Side-chain replacements in an antibody Fv modelled against a Jeotgalibacillus salarius protein

The target, group-specific protein from Jeotgalibacillus salarius (possibly one domain of it): MVEVKLNQEYIESEFKKELSKRLDQLEGQTLFWDMNELLRQTCMSVNFLKEHFLYEKDFPKYRVGKKWVFPAKEVSEYLLERIKQYPYE

The starting Fv: VH: EVQLVESGGGLVQPGGSLRLSCAASGFTEPIKQVHWVRQAPGQGLEWVAYIDDDFDYTSYADSVKGRFTISADTSKNTAYLQMNSLRAEDTAVYYCARPNPDIPPSLYGGALAYWGQGTLVTVSS VL: DIQMTQSPSSLSASVGDRVTITCRASQSISKYLAWYQQKPGKAPKLLIYSASKLQSGVPSRFSGSRSGTDFTLTISSLQPEDFATYYCQQYNYDTVRLTFGQGTKVEIK

In silico complex, binder last:
Amino acid sequence: MVEVKLNQEYIESEFKKELSKRLDQLEGQTLFWDMNELLRQTCMSVNFLKEHFLYEKDFPKYRVGKKWVFPAKEVSEYLLERIKQYPYE
Amino acid sequence: EVQLVESGGGLVQPGGSLRLSCAASGFTEPIKQVHWVRQAPGQGLEWVAYIDDDFDYTSYADSVKGRFTISADTSKNTAYLQMNSLRAEDTAVYYCARPNPDIPPSLYGGALAYWGQGTLVTVSS
Amino acid sequence: DIQMTQSPSSLSASVGDRVTITCRASQSISKYLAWYQQKPGKAPKLLIYSASKLQSGVPSRFSGSRSGTDFTLTISSLQPEDFATYYCQQYNYDTVRLTFGQGTKVEIK
């Protein structure tokens, strides 16, 4: 019983350390894109994105207050899959 | 009947500020995409700024970037142009204009189907 | 930076004349060109979009065409209400930034 409580505190400390390391590894990366970052990362114009993707029901976007944010990983996966479906002519 | 009405123009000294408003009415959708276009006395049309409020995207002409800020308030169905650090060359009639919101961007994009009557901004000492 | 070069800068014509105004883009803009009519003291009025498509409520005497980066507005039979200044405007698909030609004033001969 006593050893279990000591191990809990140790485990929590190690979890916090690991979480901090993972956040540091993401320091140079953007987890969410705003609209300008979406344009930069996709190399697509705002008109192209609006016409083909942004209004689609399943396009990964979330509203935080009055702003849209775009989760980078989900958007990348979505766009890769959807671009495979476009006709090459 | 659809309508755009600009207001807020007037006389201001160089270095001053004005806020223009563009009130929309009669559209089936709230104001979402707006351009501002200006025309100096006796001159042609010059694009100034754009907002897409659906996606929080703005763009500005180089001549006004850093001095002008476009915004929208969908609850008031109104777009705004905040003009700071005004110069004599900013003297113009300012129009708000928008594409037809019912037609896909690939057909109407930046073709401006709706215009307000314009509001005059005069920057003079 | 897409420049729109419009010609002529002015012309004189009589009622019934065929009038042609041209506009050249400094780079490809595909079909993304609009034409506007503006009368003194009034806002511009959209005539043509997508290079050749007639805006609703615009008389069929107005037409637009494209050849590469050259665009033409034609008024087949000029009417008294057509004396105005005309502007071309690009809205290239790759940007939201707009550029206007310098205008063509159509005057009574």
């Amino acid at each position: 019983m006593v050893e279990v409580k000591l191990n809990q505190e140790y485990i929590e400390s190690e979890f916090k350390k690991e979480l901090s390391k993972r956040l540091d590894q993401l320091e140079g990366q953007t987890l969410f894109w705003d609209m300008n970052e979406l344009l930069r990362q996709t190399c697509m114009s705002v008109n192209f994105l609006k016409e083909h993707f942004l209004y689609e029901k399943d396009f990964p976007k979330y509203r935080v207050g009055k702003k849209w944010v775009f989760p980078a990983k989900e958007v990348s996966e979505y766009l890769l899959e959807r671009i495979k479906q476009y006709p090459y002519e | 009947e659809v309508q755009l009405v600009e207001s807020g123009g007037g006389l201001v000294q160089p270095g001053g500020s004005l806020r223009l408003s563009c009130a929309a009415s009669g559209f089936t959708e709230p104001i979402k995409q707006v351009h501002w276009v200006r025309q100096a006395p006796g001159q042609g049309l010059e694009w100034v700024a754009y907002i897409d409020d659906d996606f929080d995207y703005t763009s500005y002409a180089d001549s006004v970037k850093g001095r002008f800020t476009i915004s929208a308030d969908t609850s008031k169905n109104t777009a705004y142009l905040q003009m700071n650090s005004l110069r004599a060359e900013d003297t113009a009639v300012y129009y708000c204009a928008r594409p037809n919101p019912d037609i896909p961007p690939s057909l109407y994009g930046g073709a401006l189907a709706y215009w307000g009557q314009g509001t005059l901004v005069t920057v003079s000492s | 930076d897409i420049q729109m070069t419009q010609s002529p800068s002015s012309l004189s014509a009589s009622v019934g004349d065929r009038v042609t105004i041209t506009c050249r883009a400094s780079q490809s803009i595909s079909k993304y060109l609009a034409w506007y009519q503006q009368k003194p003291g009034k806002a511009p009025k959209l005539l043509i979009y997508s290079a050749s498509k007639l805006q609703s409520g615009v008389p069929s005497r107005f037409s637009g065409s494209r050849s590469g980066t050259d665009f033409t507005l034609t008024i087949s039979s000029l009417q008294p209400e057509d004396f105005a200044t005309y502007y071309c405007q690009q809205y290239n698909y790759d940007t939201v930034r707009l550029t206007f030609g310098q205008g063509t004033k159509v005057e009574i001969k």

Numbering is sequential along each chain. Antibody residues carry a VH or VL label, and unlabelled residues belong to the target. All structures and effects came from computation, with no experiment behind them.

The site ran from helical M35, L39, V46, N47, F48, K50 and E51 through loop residues S45, L54 and Y55 to the stretch from K61 to W68. In CDR-H2, VH F55 lay against M35, K50, L54, Y55, K61 and W68, while VH Y57 covered M35, L39 and V46. VH D52 and VH D56 formed salt bridges with K50 and K67, respectively. VH S106 in CDR-H3 hydrogen-bonded to E51, and CDR-L3 met the target around N47.

The first variant combined VL Y93→F, VL D94→V and VL T95→I, and was predicted to diminish binding. VL Y93 had rested on N47 and F48 and hydrogen-bonded to S45, N47 and E51, while VL T95 made a backbone bond to N47. The variant could not be placed reliably. Stripping polar groups from a loop facing polar residues may have hurt, but no single replacement could be blamed.

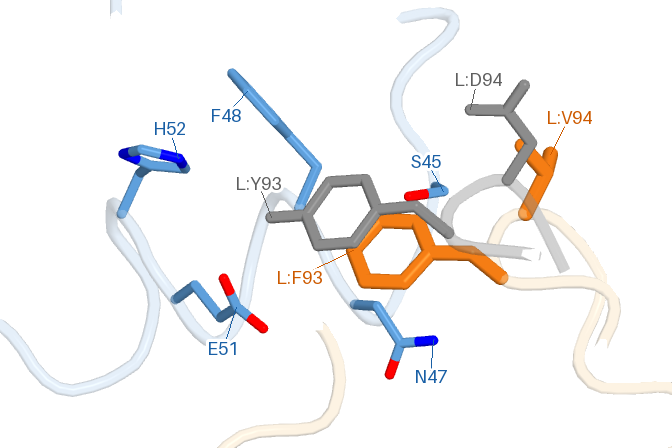
VL Y93→F and VL D94→V near S45, N47, F48 and E51, with old side chains gray, new ones orange and target residues blue. These views use one predicted model apiece and draw its polar contacts as dashes; the text follows the consensus of the predictions, so the two can differ.

VH Y57→W, VH S106→V and VL T95→S together also diminished predicted binding. Tryptophan demanded more room on the hydrophobic patch around L39, and valine lacked the hydroxyl that VH S106 could offer E51. Either might have mattered, though the model was too uncertain to show new contacts.

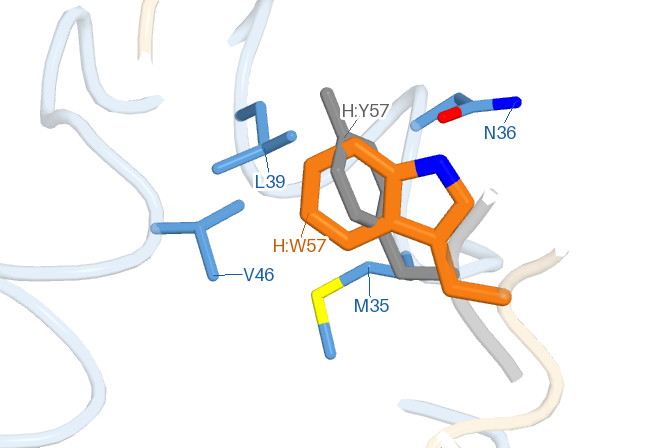
VH Y57→W beside target M35, L39 and V46.

The combination of VH Q33→E, VH D54→E and VH P105→L was predicted to boost binding. VH Q33 had only grazed K50, whereas glutamate formed a salt bridge with it. VH E54 kept the aspartate's hydrogen bond to Y55 and also leaned against that residue, although the backbone bond to W68 dropped out. VH L105 reached N47 and K50, where proline had made no lasting contact. Charge pairing and extra packing probably helped, in unknown shares. All three were carried forward in the best design so far.

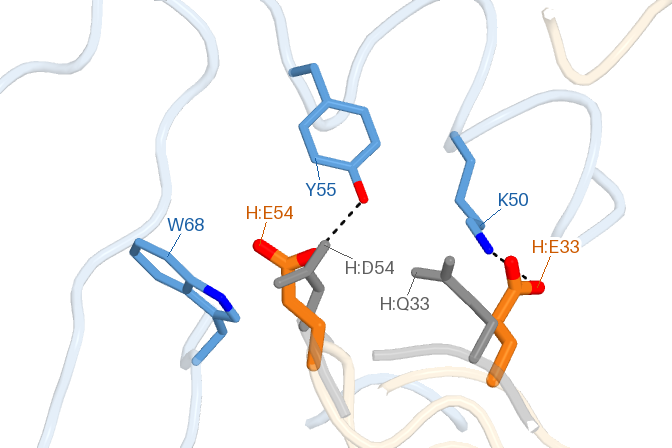
VH D54→E and VH Q33→E with target K50, Y55 and W68.

VH D52→L left predicted binding essentially unchanged. Leucine traded the salt bridge for packing against K50, whose long side chain offers nonpolar surface as well as charge. Nearby, VH E54 switched its hydrogen bond from Y55 to W68 and VH F55 reached F70. The salt bridge thus seemed dispensable, perhaps because VH E33 could also pair with K50. The aspartate stayed.

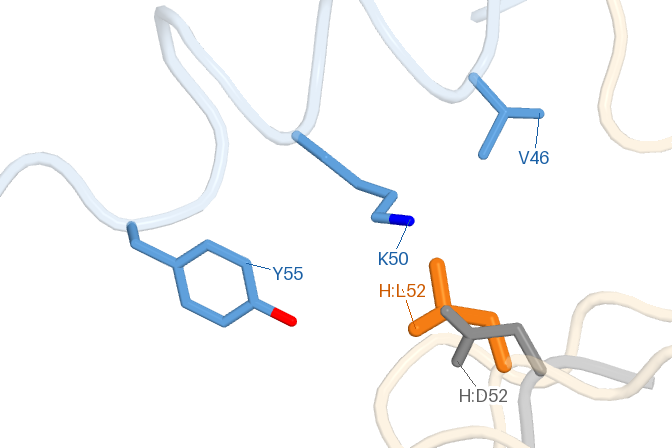
VH D52→L among target V46, K50 and Y55.

With VH D56→W and VH L105→Q, predicted binding diminished sharply, and no dependable arrangement emerged. By then VH D56 only brushed M35 and K67, but tryptophan brought considerable bulk and removed an acid near a lysine. Glutamine made the side chain lying on N47 and K50 polar. Their effects could not be separated.

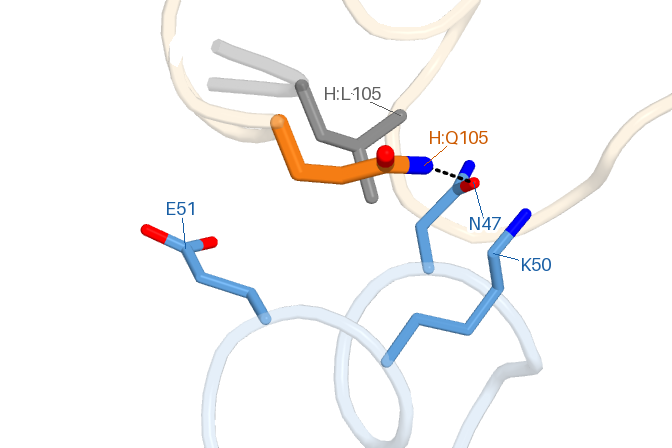
VH L105→Q next to target N47, K50 and E51.

Pairing VH D52→W with VH F55→L was expected to diminish binding. The tryptophan gave up the K50 salt bridge, spread over V46, K50, L54 and Y55, and hydrogen-bonded to Y55. The leucine touched L54, K61 and W68 but lost the phenylalanine's contacts with M35, K50 and Y55. VH S106 also lost its bond to E51. Added bulk at VH 52 apparently did not make up for these losses.

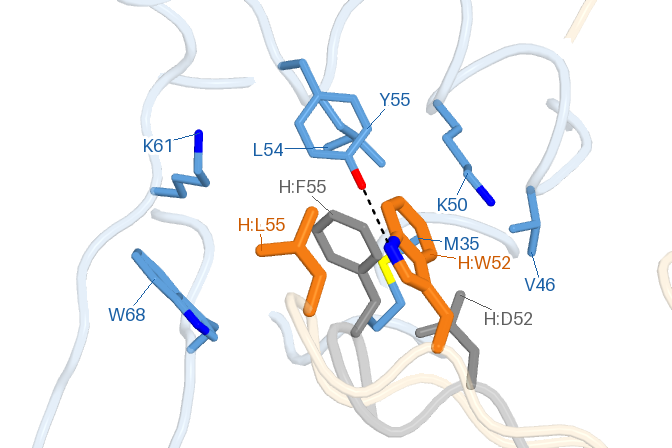
VH F55→L and VH D52→W amid target M35, K50, L54, Y55 and W68.

VH E54→I with VL Y93→L greatly diminished predicted binding and left the complex poorly defined. The glutamate had hydrogen-bonded to Y55, and the tyrosine had combined packing on N47, F48 and E51 with hydrogen bonds to N47 and E51. Aliphatic side chains cannot hydrogen-bond, so the variant may have loosened both sides of the interface at once.

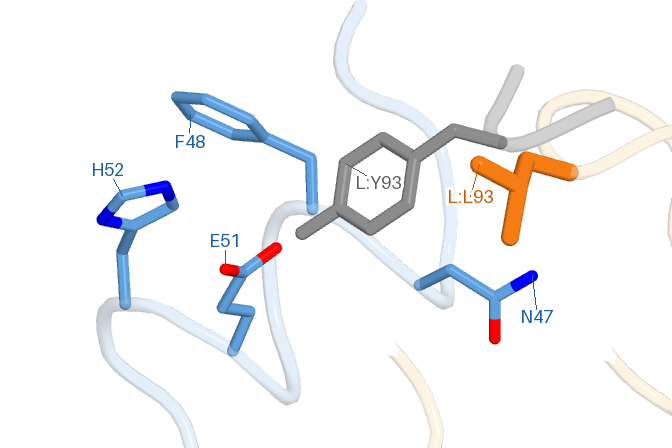
VL Y93→L facing target N47, F48 and E51.

For VH F55→T, VL Y93→V and VL V96→S, the prediction was again much diminished binding, without a trustworthy placement. VL V96 had only skimmed V46 and N47, but the two aromatic residues had covered broad surfaces, around Y55 and F48 respectively. Short, branched side chains probably could not span those areas.

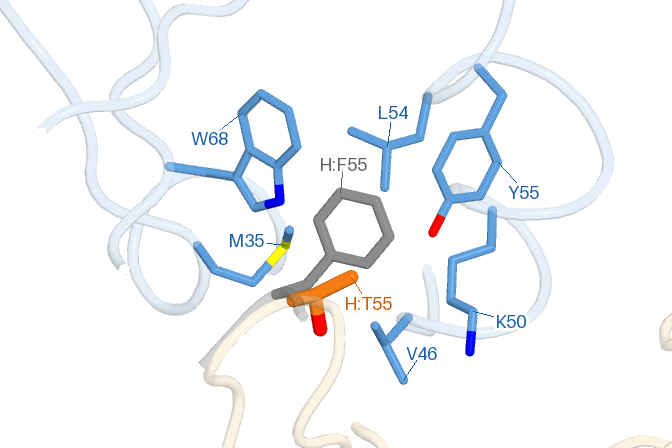
VH F55→T with target M35, K50, L54, Y55 and W68.

A variant carrying VH E33→T, VH Y57→R and VL D94→G was predicted to diminish binding severely. Threonine could not keep the K50 salt bridge, arginine brought a charge to the hydrophobic M35, L39 and V46, and glycine may have made CDR-L3 more flexible. These remained possibilities, since no convincing bound structure was obtained.

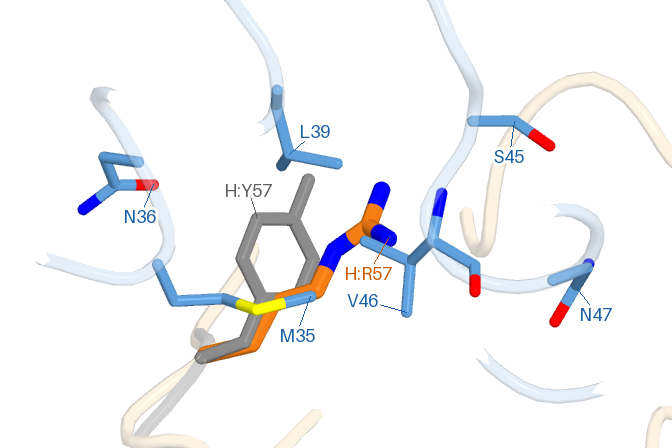
VH Y57→R, laid onto the earlier design's pose, near target M35, L39 and V46.

Replacing VH E33→Y and VL Y93→N diminished computed binding. VH Y33 merely brushed K50 and Y55 in place of the salt bridge. VL N93 made only glancing contact with S45 and N47, losing the tyrosine's packing and hydrogen bonds, which suggested that polarity without reach was insufficient. VH Y50 picked up a hydrogen bond to K50, while VH S106 lost its bond to E51.

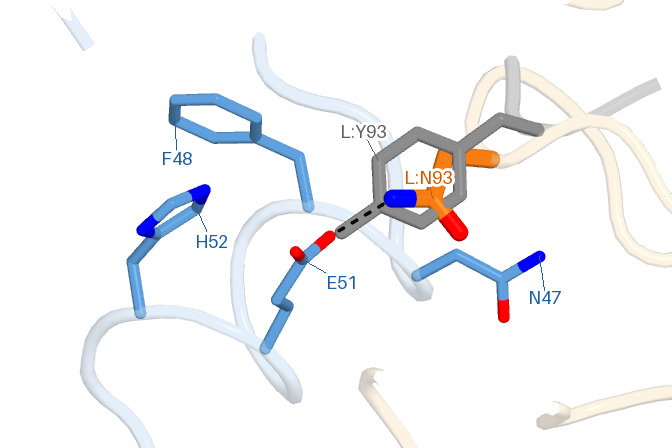
VL Y93→N opposite target N47, F48 and E51.

VH F55→W, on its own, was predicted to boost binding greatly. Tryptophan kept the contacts with M35, K50, L54, Y55 and W68, extended to K61, and added a hydrogen bond to Y55. Its larger ring system, with an NH donor, seemed well suited to this surface of aromatic, aliphatic and lysine side chains. This became the best design so far.

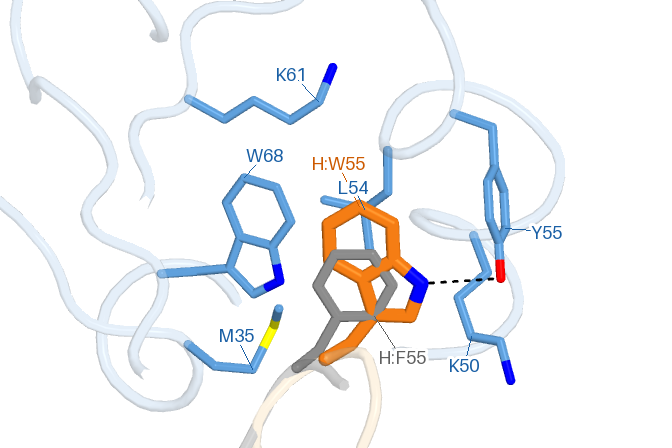
VH F55→W surrounded by target M35, K50, L54, Y55, K61 and W68.

VL N92→D made no appreciable difference to predicted binding. Neither side chain held a steady contact with the target. Neighbouring VL Y91 gained a hydrogen bond to N47, but the replacement was not kept at this stage.

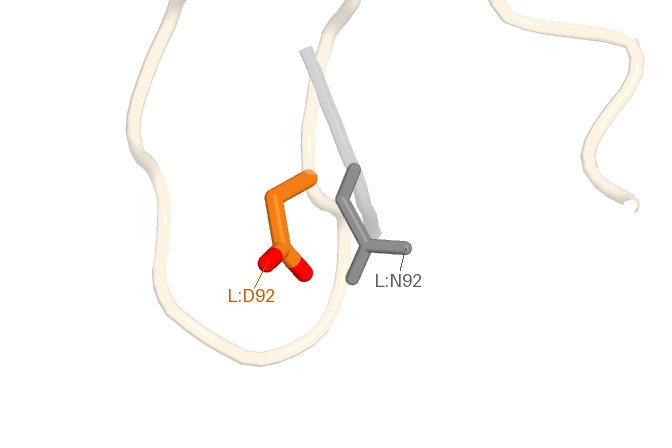
VL N92→D, with no target residue close enough to be drawn.

When VL N92→D was combined with VL V96→T, the prediction was a boost in binding. Threonine, like the similarly sized valine, only grazed V46 and N47. The bond from VL Y91 to N47 appeared again, and VH Y57 lost contact with M35. Since the aspartate alone had been neutral, the threonine seemed to matter, by itself or in partnership, though the contacts did not explain why. Both replacements entered the best design so far.

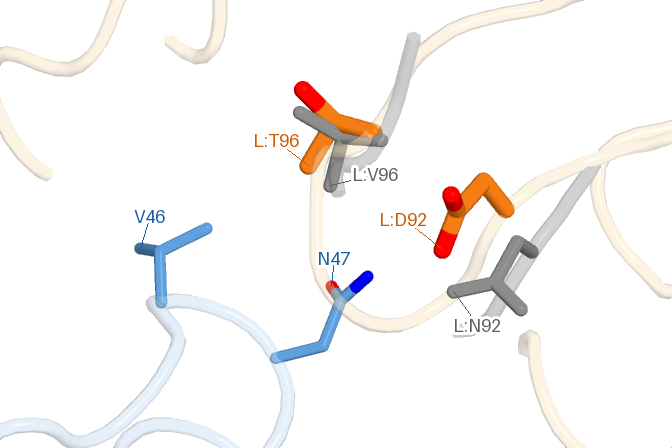
VL V96→T and VL N92→D, shown with target V46 and N47.

VH D52→W together with VH E54→Y was predicted to diminish binding by a wide margin. The tryptophan lay on V46 and K50 without a salt bridge. The tyrosine kept the backbone bond to W68 that VH E54 had by then, but left Y55 for R63 and W68. VH W55 lost its contact with K50. Two more large rings may have crowded the loop, and they also removed two acids facing a lysine-rich surface.

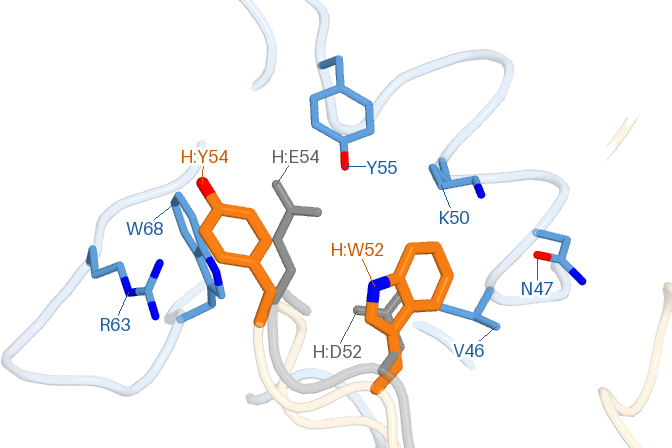
VH E54→Y and VH D52→W near target V46, K50, Y55, R63 and W68.

The reversal VH W55→F diminished predicted binding. Phenylalanine retained most of the packing but lost M35 and the hydrogen bond to Y55, and VH E54 no longer leaned on Y55. The preference for tryptophan therefore held with the altered CDR-L3 as well.

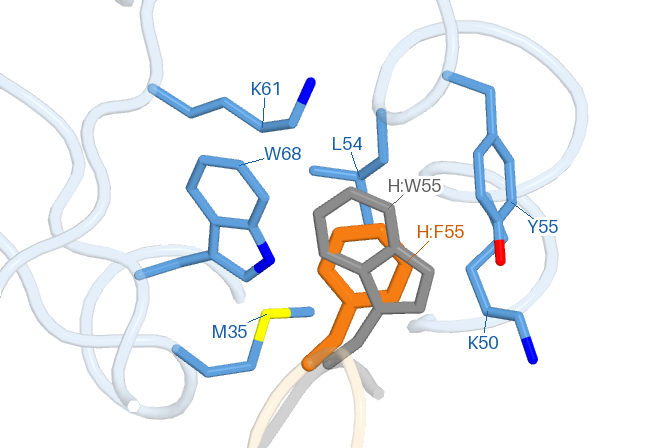
VH W55→F against target M35, K50, L54, Y55, K61 and W68.

VL D94→F was also expected to diminish binding. Both side chains made only marginal contact with S45, yet VL Y91 lost its hydrogen bond to N47 and VL Y93 lost one to the F48 backbone. The aspartate may have helped indirectly, by supporting the shape of CDR-L3.

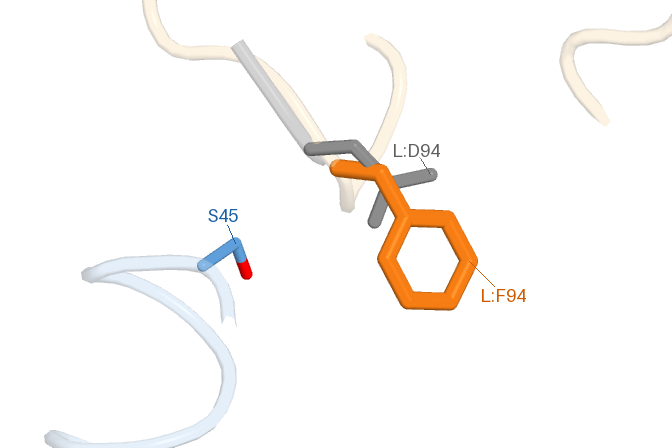
VL D94→F beside target S45.

With VH G109→I, predicted binding stayed about level. Isoleucine reached N47, which glycine had not steadily contacted, but VH L105 lost its own contact there. One residue seemed simply to take over from the other, and the glycine was retained.

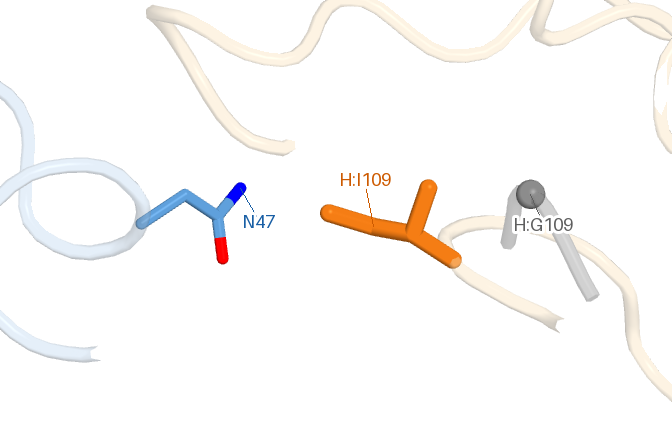
VH G109→I next to target N47.

VH L105→F likewise had little effect on predicted binding. The ring rested on N47 as leucine had and found no new partner, so leucine stayed.

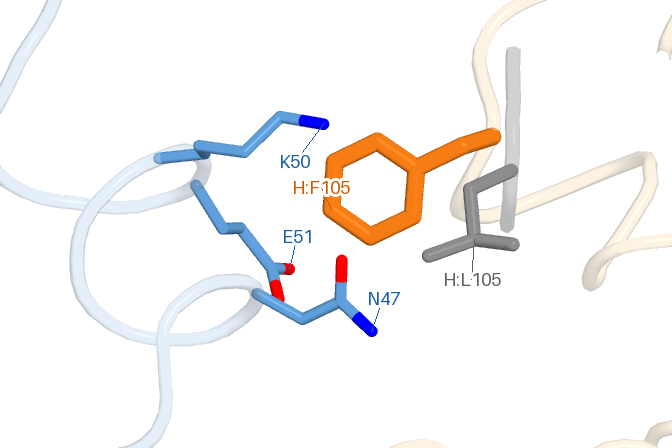
VH L105→F with target N47, K50 and E51.

The best design overall carried VH Q33→E, VH D54→E, VH F55→W, VH P105→L, VL N92→D and VL V96→T. Its interface was modelled with confidence, and it was predicted to bind far better than the start.

Its sequence: VH: EVQLVESGGGLVQPGGSLRLSCAASGFTEPIKEVHWVRQAPGQGLEWVAYIDDEWDYTSYADSVKGRFTISADTSKNTAYLQMNSLRAEDTAVYYCARPNPDIPLSLYGGALAYWGQGTLVTVSS VL: DIQMTQSPSSLSASVGDRVTITCRASQSISKYLAWYQQKPGKAPKLLIYSASKLQSGVPSRFSGSRSGTDFTLTISSLQPEDFATYYCQQYDYDTTRLTFGQGTKVEIK

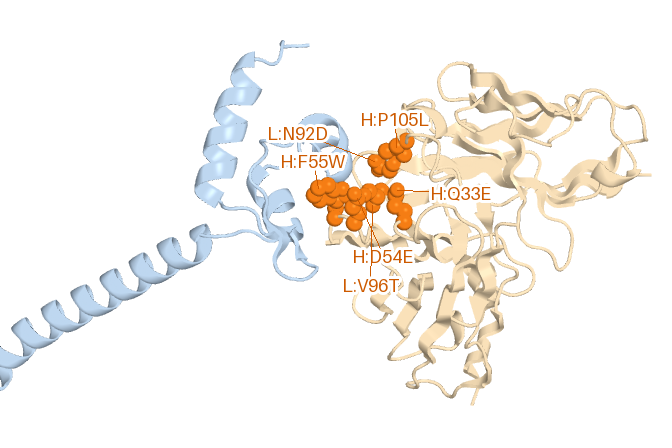
The whole final complex, with the target pale blue, the binder pale orange and side chains that differ from the start as orange spheres.

The predictions favored an interface carried by CDR-H2 and CDR-L3. The clearest preference was for tryptophan at VH 55, spanning M35, K50, L54, Y55, K61 and W68 and hydrogen-bonding to Y55. Around it, the best design had VH E54 bonding to Y55 and W68, VH D56 bonding to the W68 backbone, and VH Y57 covering L39 and V46. VH D52 paired with K50, although leucine was tolerated there. VH E33 arrived in a favorable combination, but its salt bridge was not among the final model's main contacts.

Around N47, F48 and E51, the predictions favored tyrosine at VL 93, able both to pack and to hydrogen-bond, with VL Y91 bonding to N47 and the VL D92 and VL T96 pair alongside. Leucine or phenylalanine served equally at VH 105. Single replacements argued against a smaller ring at VH 55 and against phenylalanine at VL 94. Every variant that put tryptophan at VH 52, or removed VH Y57 or VL Y93, also diminished predicted binding, so those changes looked best avoided, although each was tested only in combination.